Student: Which surface does this nanobody cover on its target, a bacterial Hpt domain-containing protein?
Target: MDELHWNREFALDQSGNDEEMLKELLELFHSSSGSDLERIKAAVAASDPEGLMQAAHSMKGAAASLGIEGVRSLAEELEKTGRQGGIAATADVARLDALLALAVSLDLR
Starting nanobody: QVKLEESGGGLVQAGGSLRLSCAASGSTFLINSMGWFRQAPGKEREFVADIEVYPGDTYYADSVKGRFTIYRDNYKNTVYLQMNSLKPEDTAVYYCNAELLFGLGQYWGQGTQVTVSS

Predicted starting complex, target first:
């Protein structure tokens, strides 16, 4: 819970102060971040730094738009790693997986 | 829905400068990045430049690095392409592009003609 550092006020403002819209955006986040996580895992398995960079970039943008700072920050680290030609450590991917699981419990389901 | 409107194209002599603008309207809060592509007659469309809405990082094709600059007005959802030291090979239709968050796809402008005479 604390690892997410979710800025709900920011997310609600981004949603035009519309609770129903915020719920819909969070649902989009869960779906797209799940897909991006699978892309990250595949890029790591294939030793594909460009794939890692692209998937992490997509996740970073989604998390940033909704103030989910814990995910945004880790996705940014993975994006930079891929841009530099590296591959994410297994521990970092596991941390990201755990953060996304915590994000499922964000209110507006 | 996002709508993109380009402007600023025209005829210019080699070595000259031109600035393109692309204004976004509609569901602009969904935009992840905005950028420019170009297409010369009989050639494939090619990437020119891109700017991320957050944190504002920019990317350029090698053929334009050092000559073109992309930047964004944070309050107007407008992106600009400053094109300096123009060459005849920069002649093309320039298209604005917006890529959306959450894998929701892309939107394109109608294009603006840039012609560089020798």
């Amino acid at each position: 819970m604390d690892e997410l550092h979710w800025n709900r006020e920011f997310a609600l403002d981004q949603s035009g102060n519309d609770e129903e819209m915020l719920k819909e955006l969070l649902e989009l986040f869960h779906s797209s971040s799940g897909s991006d996580l699978e892309r990250i895992k595949a890029a790591v398995a294939a030793s594909d730094p460009e794939g890692l960079m692209q998937a992490a970039h997509s996740m970073k943008g989604a998390a940033a738009s909704l103030g989910i700072e814990g995910v945004r920050s880790l996705a940014e680290e993975l994006e930079k790693t891929g841009r530099q030609g590296g591959i994410a450590a297994t521990a970092d991917v596991a941390r990201l997986d755990a953060l996304l699981a915590l994000a499922v419990s964000l209110d507006l389901r | 829905q996002v709508k993109l409107e380009e402007s600023g194209g025209g005829l210019v002599q080699a070595g000259g400068s031109l600035r393109l603008s692309c204004a976004a309207s509609g569901s602009t809060f969904l935009i992840n990045s905005m950028g420019w592509f170009r297409q010369a007659p009989g050639k494939e469309r090619e990437f020119v430049a891109d700017i991320e809405v957050y944190p504002g990082d920019t990317y350029y094709a090698d053929s334009v690095k050092g000559r073109f600059t992309i930047y964004r007005d944070n309050y107007k959802n407008t992106v600009y392409l400053q094109m300096n030291s123009l060459k005849p090979e920069d002649t093309a239709v320039y298209y604005c592009n917006a890529e959306l968050l959450f894998g929701l796809g892309q939107y394109w402008g109608q294009g603006t003609q840039v012609t560089v005479s020798s």

Tutor: It covers a helical face, with nonpolar L25, L28, F29, A62 and L66 on one side, small G61 and A64 in the middle, and polar H57, K60, E79 and R83 beyond. Numbering is sequential along each chain, with no antibody scheme. The structures are models, so every effect on binding is a prediction too.

Student: Binder N32, in CDR1, grazes target H57 and G61. What does N32→K do?

Tutor: It is predicted to be harmful. The design has no reliable pose, so its contacts are unknown. Perhaps a long, positive lysine fits poorly so near target K60.

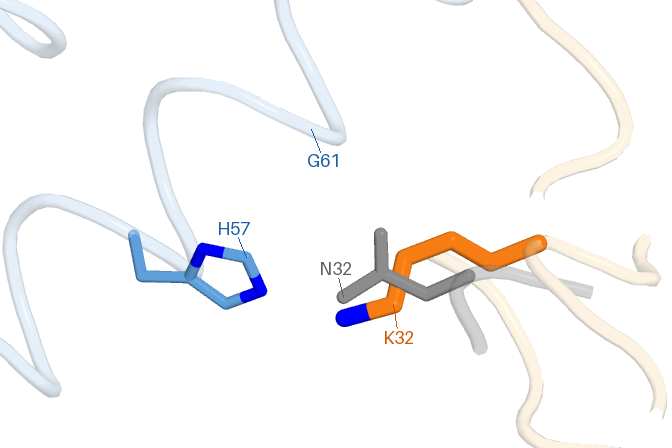
N32→K near target H57 and G61, with the old side chain gray, the new one orange and target residues blue. Each close-up shows one of several predicted models, with close polar atoms joined by dashes; the discussion ignores those that don't recur across predictions.

Student: Binder F102, in CDR3, packs against target L28, F29, S32, A62 and L66. What about F102→N?

Tutor: That design is a far poorer predicted binder, with no dependable placement. A small amide probably cannot replace a ring in this largely nonpolar pocket.

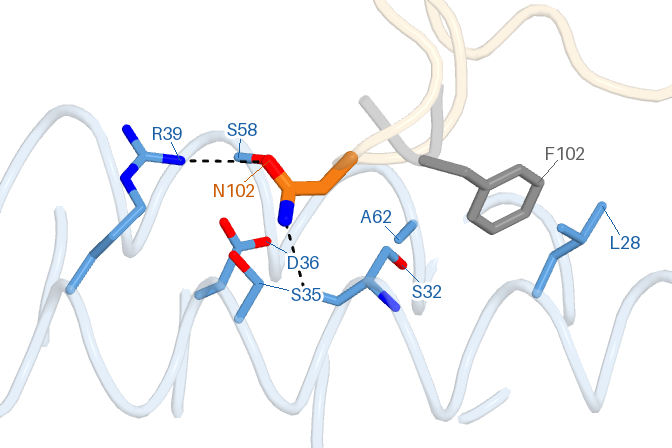
F102→N with target L28, S32, S58 and A62.

Student: And F102→M, against the same residues?

Tutor: It is predicted to be very harmful, again leaving the pose uncertain. Methionine is nonpolar, which suggests the ring's shape matters too.

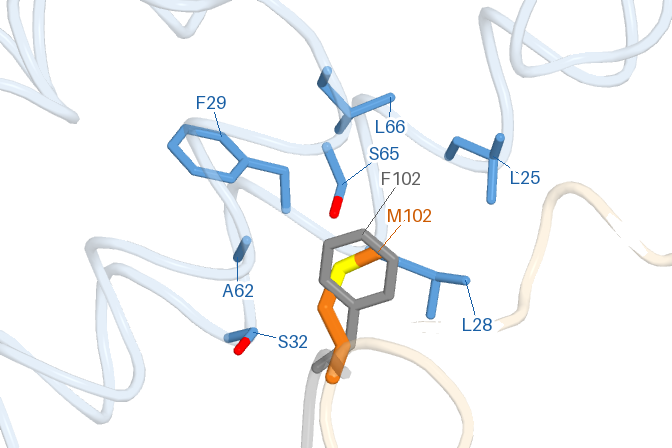
F102→M with target L28, F29, A62 and L66.

Student: Binder L101, also in CDR3, rests on target G61. How does L101→V fare?

Tutor: It is predicted to be harmless, but brings no gain and is not kept. Valine packs on G61 and A62, while binder F29 gains contact with target Q14 and binder N32 hydrogen-bonds to H57. A smaller aliphatic group seems sufficient here.

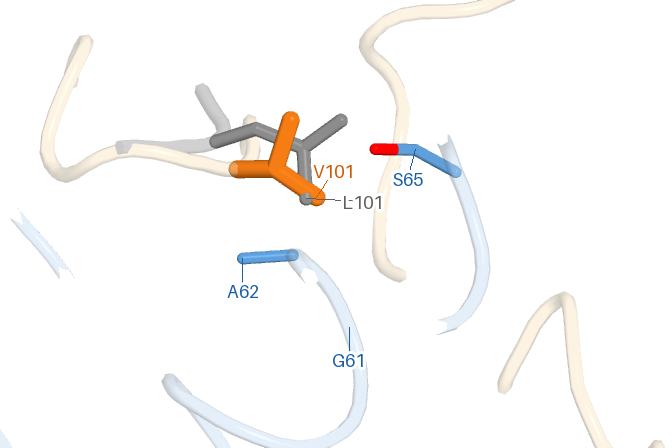
L101→V with target G61, A62 and S65.

Student: What if that leucine over G61 changes by L101→Q?

Tutor: The result is a poorer predicted binder whose pose is unresolved. Glycine exposes the helix surface, and covering it with an amide may cost more in lost water contacts than it returns.

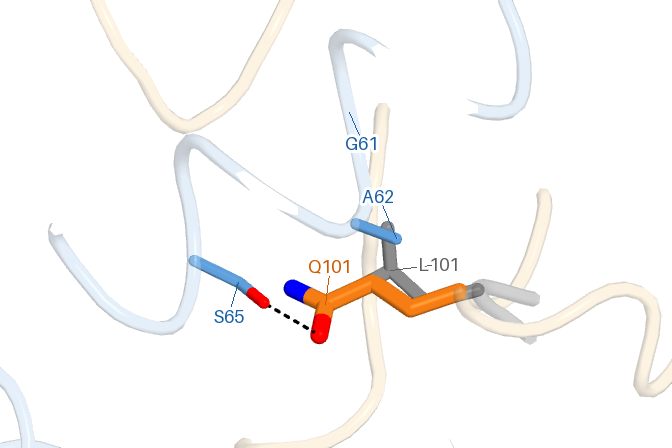
L101→Q with target G61, A62 and S65.

Student: The binder's own F29, in CDR1, lies against target L25. What follows from F29→M?

Tutor: Predicted binding hardly changes, so phenylalanine stays. Methionine only brushes target Q14 and L25, suggesting that this ring contributes little.

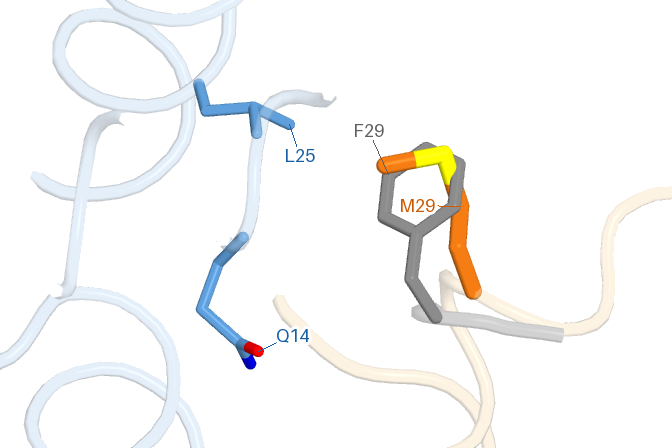
Binder F29→M with target Q14 and L25.

Student: Binder S33, in CDR1, has no steady contact with the target. What does S33→D do?

Tutor: It makes a far better predicted binder and becomes the best design so far. Aspartate hydrogen-bonds to target H57. Its carboxylate reaches farther than serine's hydroxyl and is a good acceptor for a histidine NH, which likely explains the gain.

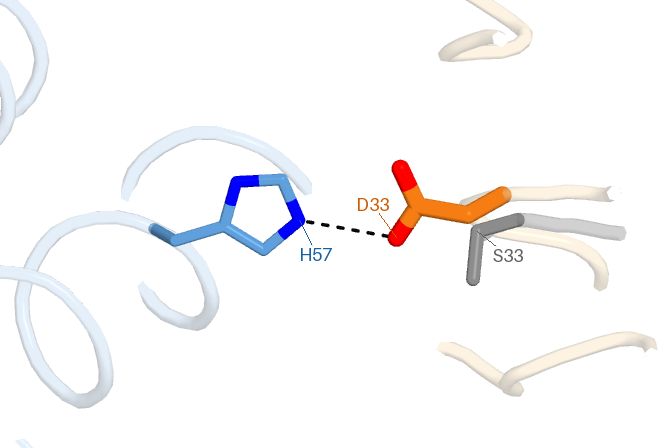
S33→D with target H57.

Student: With D33 in place, binder D57 in CDR2 sits near the like charge of target E76. How about D57→N?

Tutor: The mutation is predicted to be neutral and is left behind. Asparagine only skims E76. Any repulsion it removes is probably weak, perhaps screened by water.

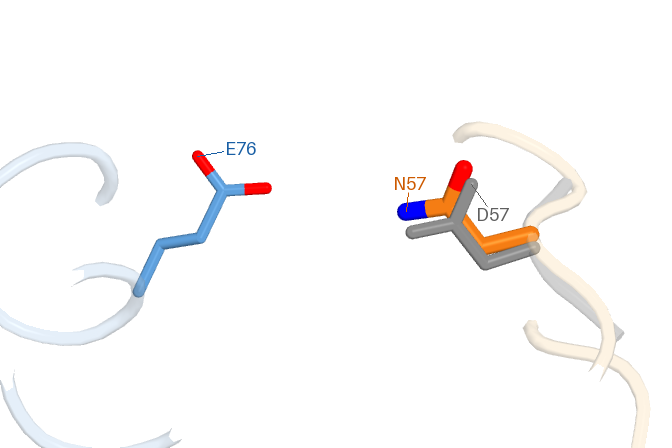
Binder D57→N with target E76.

Student: Binder L101 now packs on target G61 and S65. What happens with L101→H?

Tutor: It is predicted to be strongly harmful. Histidine hydrogen-bonds to the G61 backbone and packs on G61, A62 and S65, so the contacts alone don't explain the loss. Together with valine and glutamine, it suggests that this spot prefers aliphatic side chains to polar ones.

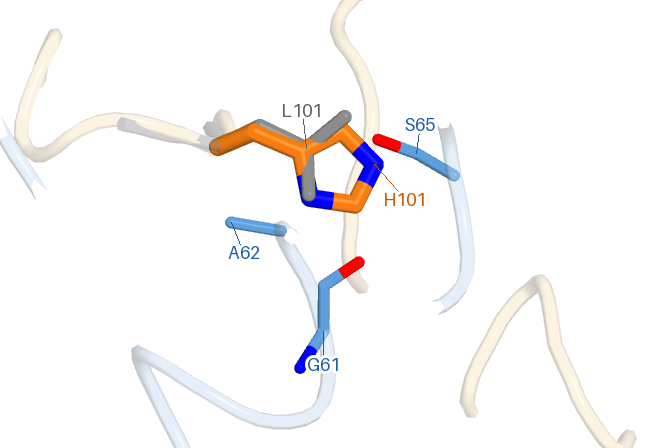
L101→H with target G61, A62 and S65.

Student: In the best design so far, binder F102 contacts target L28, F29, A62 and L66. What about F102→V?

Tutor: That gives a much poorer predicted binder, with no trustworthy pose. Valine is probably too short to fill the pocket.

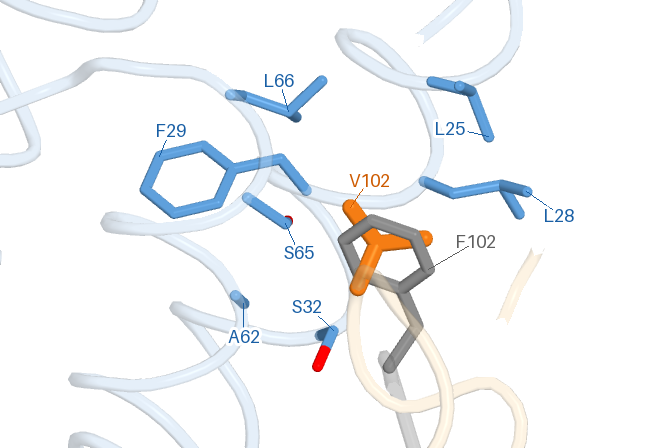
F102→V with target L28, F29, A62 and L66.

Student: And F102→S in that pocket?

Tutor: This too is predicted to be very harmful, and the model cannot place the binder confidently. Serine offers neither bulk nor much nonpolar surface, which presumably leaves the pocket empty.

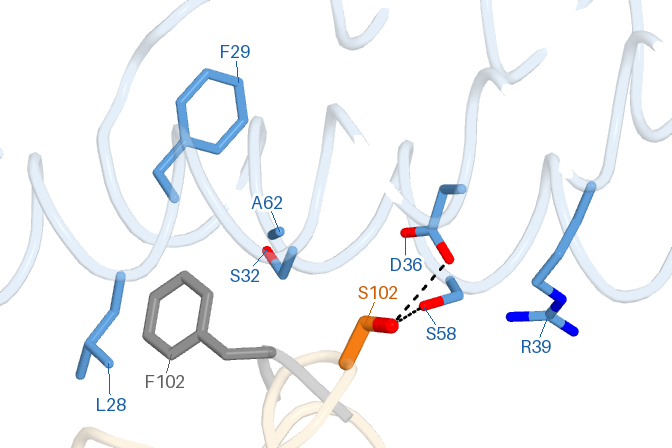
F102→S with target L28, F29, S32 and A62.

Student: Binder E52, in CDR2, packs on target H57 and forms a salt bridge with K60, but lies near negative E79. What does E52→I do?

Tutor: The design is a far poorer predicted binder. Isoleucine still packs on H57, but the salt bridge disappears, as does the hydrogen bond from binder D33 to H57. Those losses apparently outweigh any relief from E79.

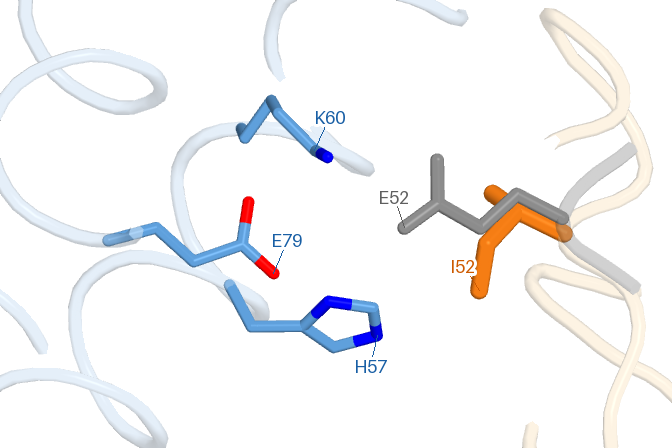
E52→I with target H57, K60 and E79.

Student: What about F102→L, where the binder's ring meets target L28, F29, A62 and L66?

Tutor: It is predicted to be severely harmful, with no settled pose. Even a sizable hydrophobic residue falls short, so the pocket seems to need phenylalanine's broad, flat shape.

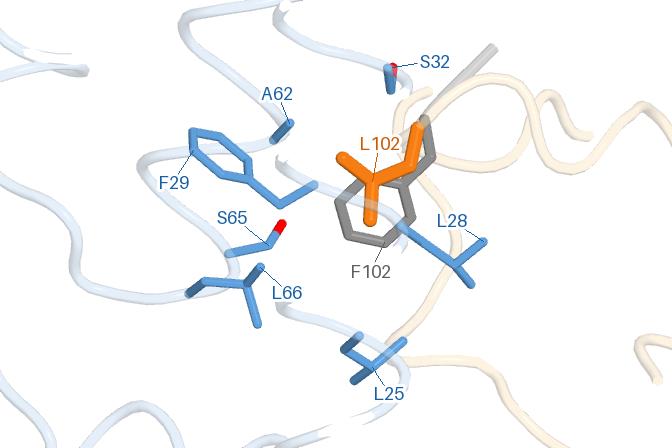
F102→L with target L28, F29, A62 and L66.

Student: Binder D33 hydrogen-bonds to target H57. How does D33→H fare?

Tutor: Much poorer binding is predicted. The new histidine makes only glancing contact with H57, and the hydrogen bond is gone. Polarity alone seems insufficient, since neither serine nor histidine matches the carboxylate.

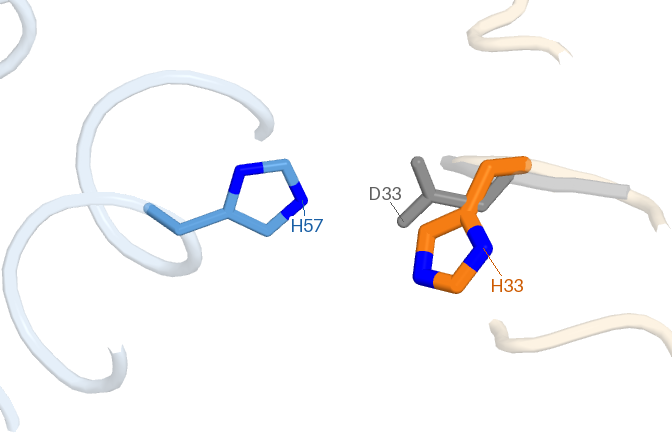
D33→H with target H57.

Student: Binder M34, in CDR1, makes no consistent target contact. What about M34→I?

Tutor: It is predicted to be harmless, without benefit, so methionine remains. Isoleucine makes no steady contact either. Binder F29 loses its packing on target L25, another hint that this contact is dispensable.

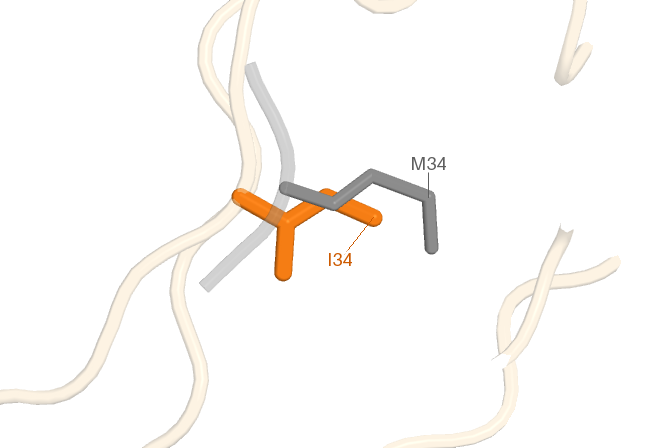
M34→I, with no target residue close enough to draw.

Student: Binder Y54, in CDR2, packs against target A64. What comes of Y54→M?

Tutor: The mutation is predicted to be helpful, and it joins D33 in the best design so far. Methionine keeps A64 and reaches target F10, although binder F29 comes off L25. A flexible nonpolar chain may settle against these residues better than a rigid ring.

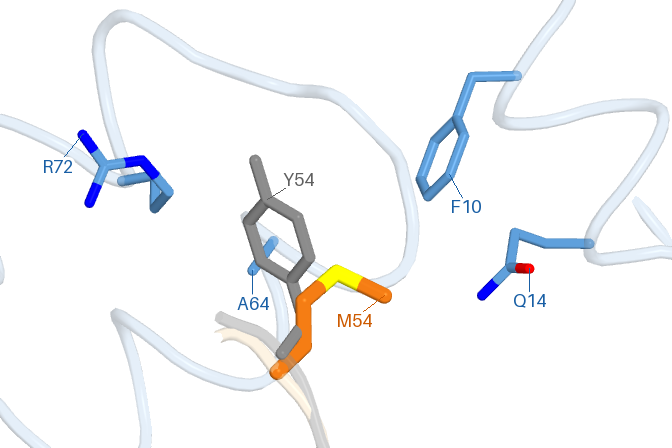
Y54→M with target F10, Q14, A64 and R72.

Student: Next door, binder P55 has no lasting contact with the target. What does P55→L do?

Tutor: It yields a better predicted binder and is kept. Leucine packs on target K60 and A64, probably covering the alanine's methyl and the hydrocarbon part of the lysine. Removing proline may also let the loop adjust.

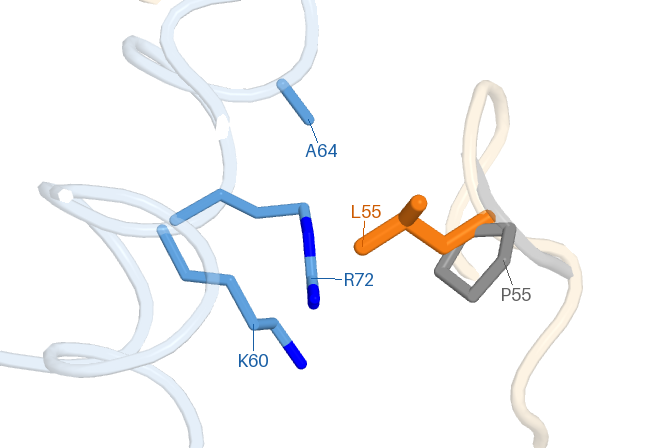
P55→L with target K60, A64 and R72.

Student: Which design is best overall?

Tutor: The one carrying S33→D + Y54→M + P55→L. It is a far better predicted binder than the start, with a confidently modelled interface.
Final nanobody: QVKLEESGGGLVQAGGSLRLSCAASGSTFLINDMGWFRQAPGKEREFVADIEVMLGDTYYADSVKGRFTIYRDNYKNTVYLQMNSLKPEDTAVYYCNAELLFGLGQYWGQGTQVTVSS

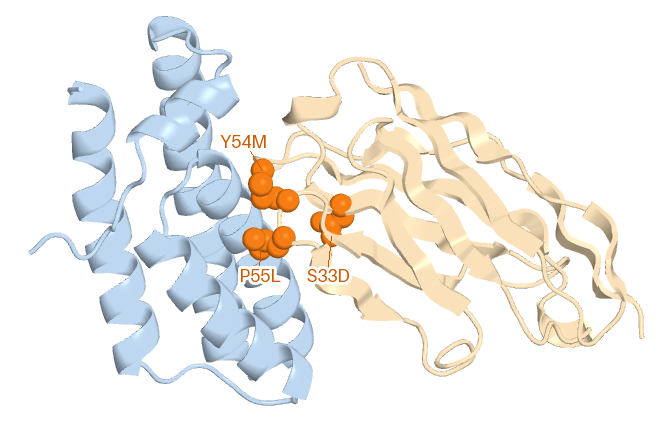
The whole final complex, with the target pale blue, the binder pale orange and side chains that differ from the start as orange spheres.

Student: So what does this target want from a binder?

Tutor: The predictions favor phenylalanine at binder 102, in the pocket of target L28, F29, A62 and L66, and leucine or valine at 101 over G61. They favor acidic residues at binder 33 and 52: in the final model both hydrogen-bond to target H57, and E52 pairs with K60. Around target A64 they favor nonpolar chains, with binder M54 reaching F10 and S65, and L55 lying against K60. Binder Y59 packs on target R83, though its contribution is untested, while binder positions 29, 34 and 57 tolerate the conservative changes tried.

They argue against giving up the ring at binder 102, putting glutamine or histidine at 101, placing lysine at 32, or removing the carboxylate at 33 or 52.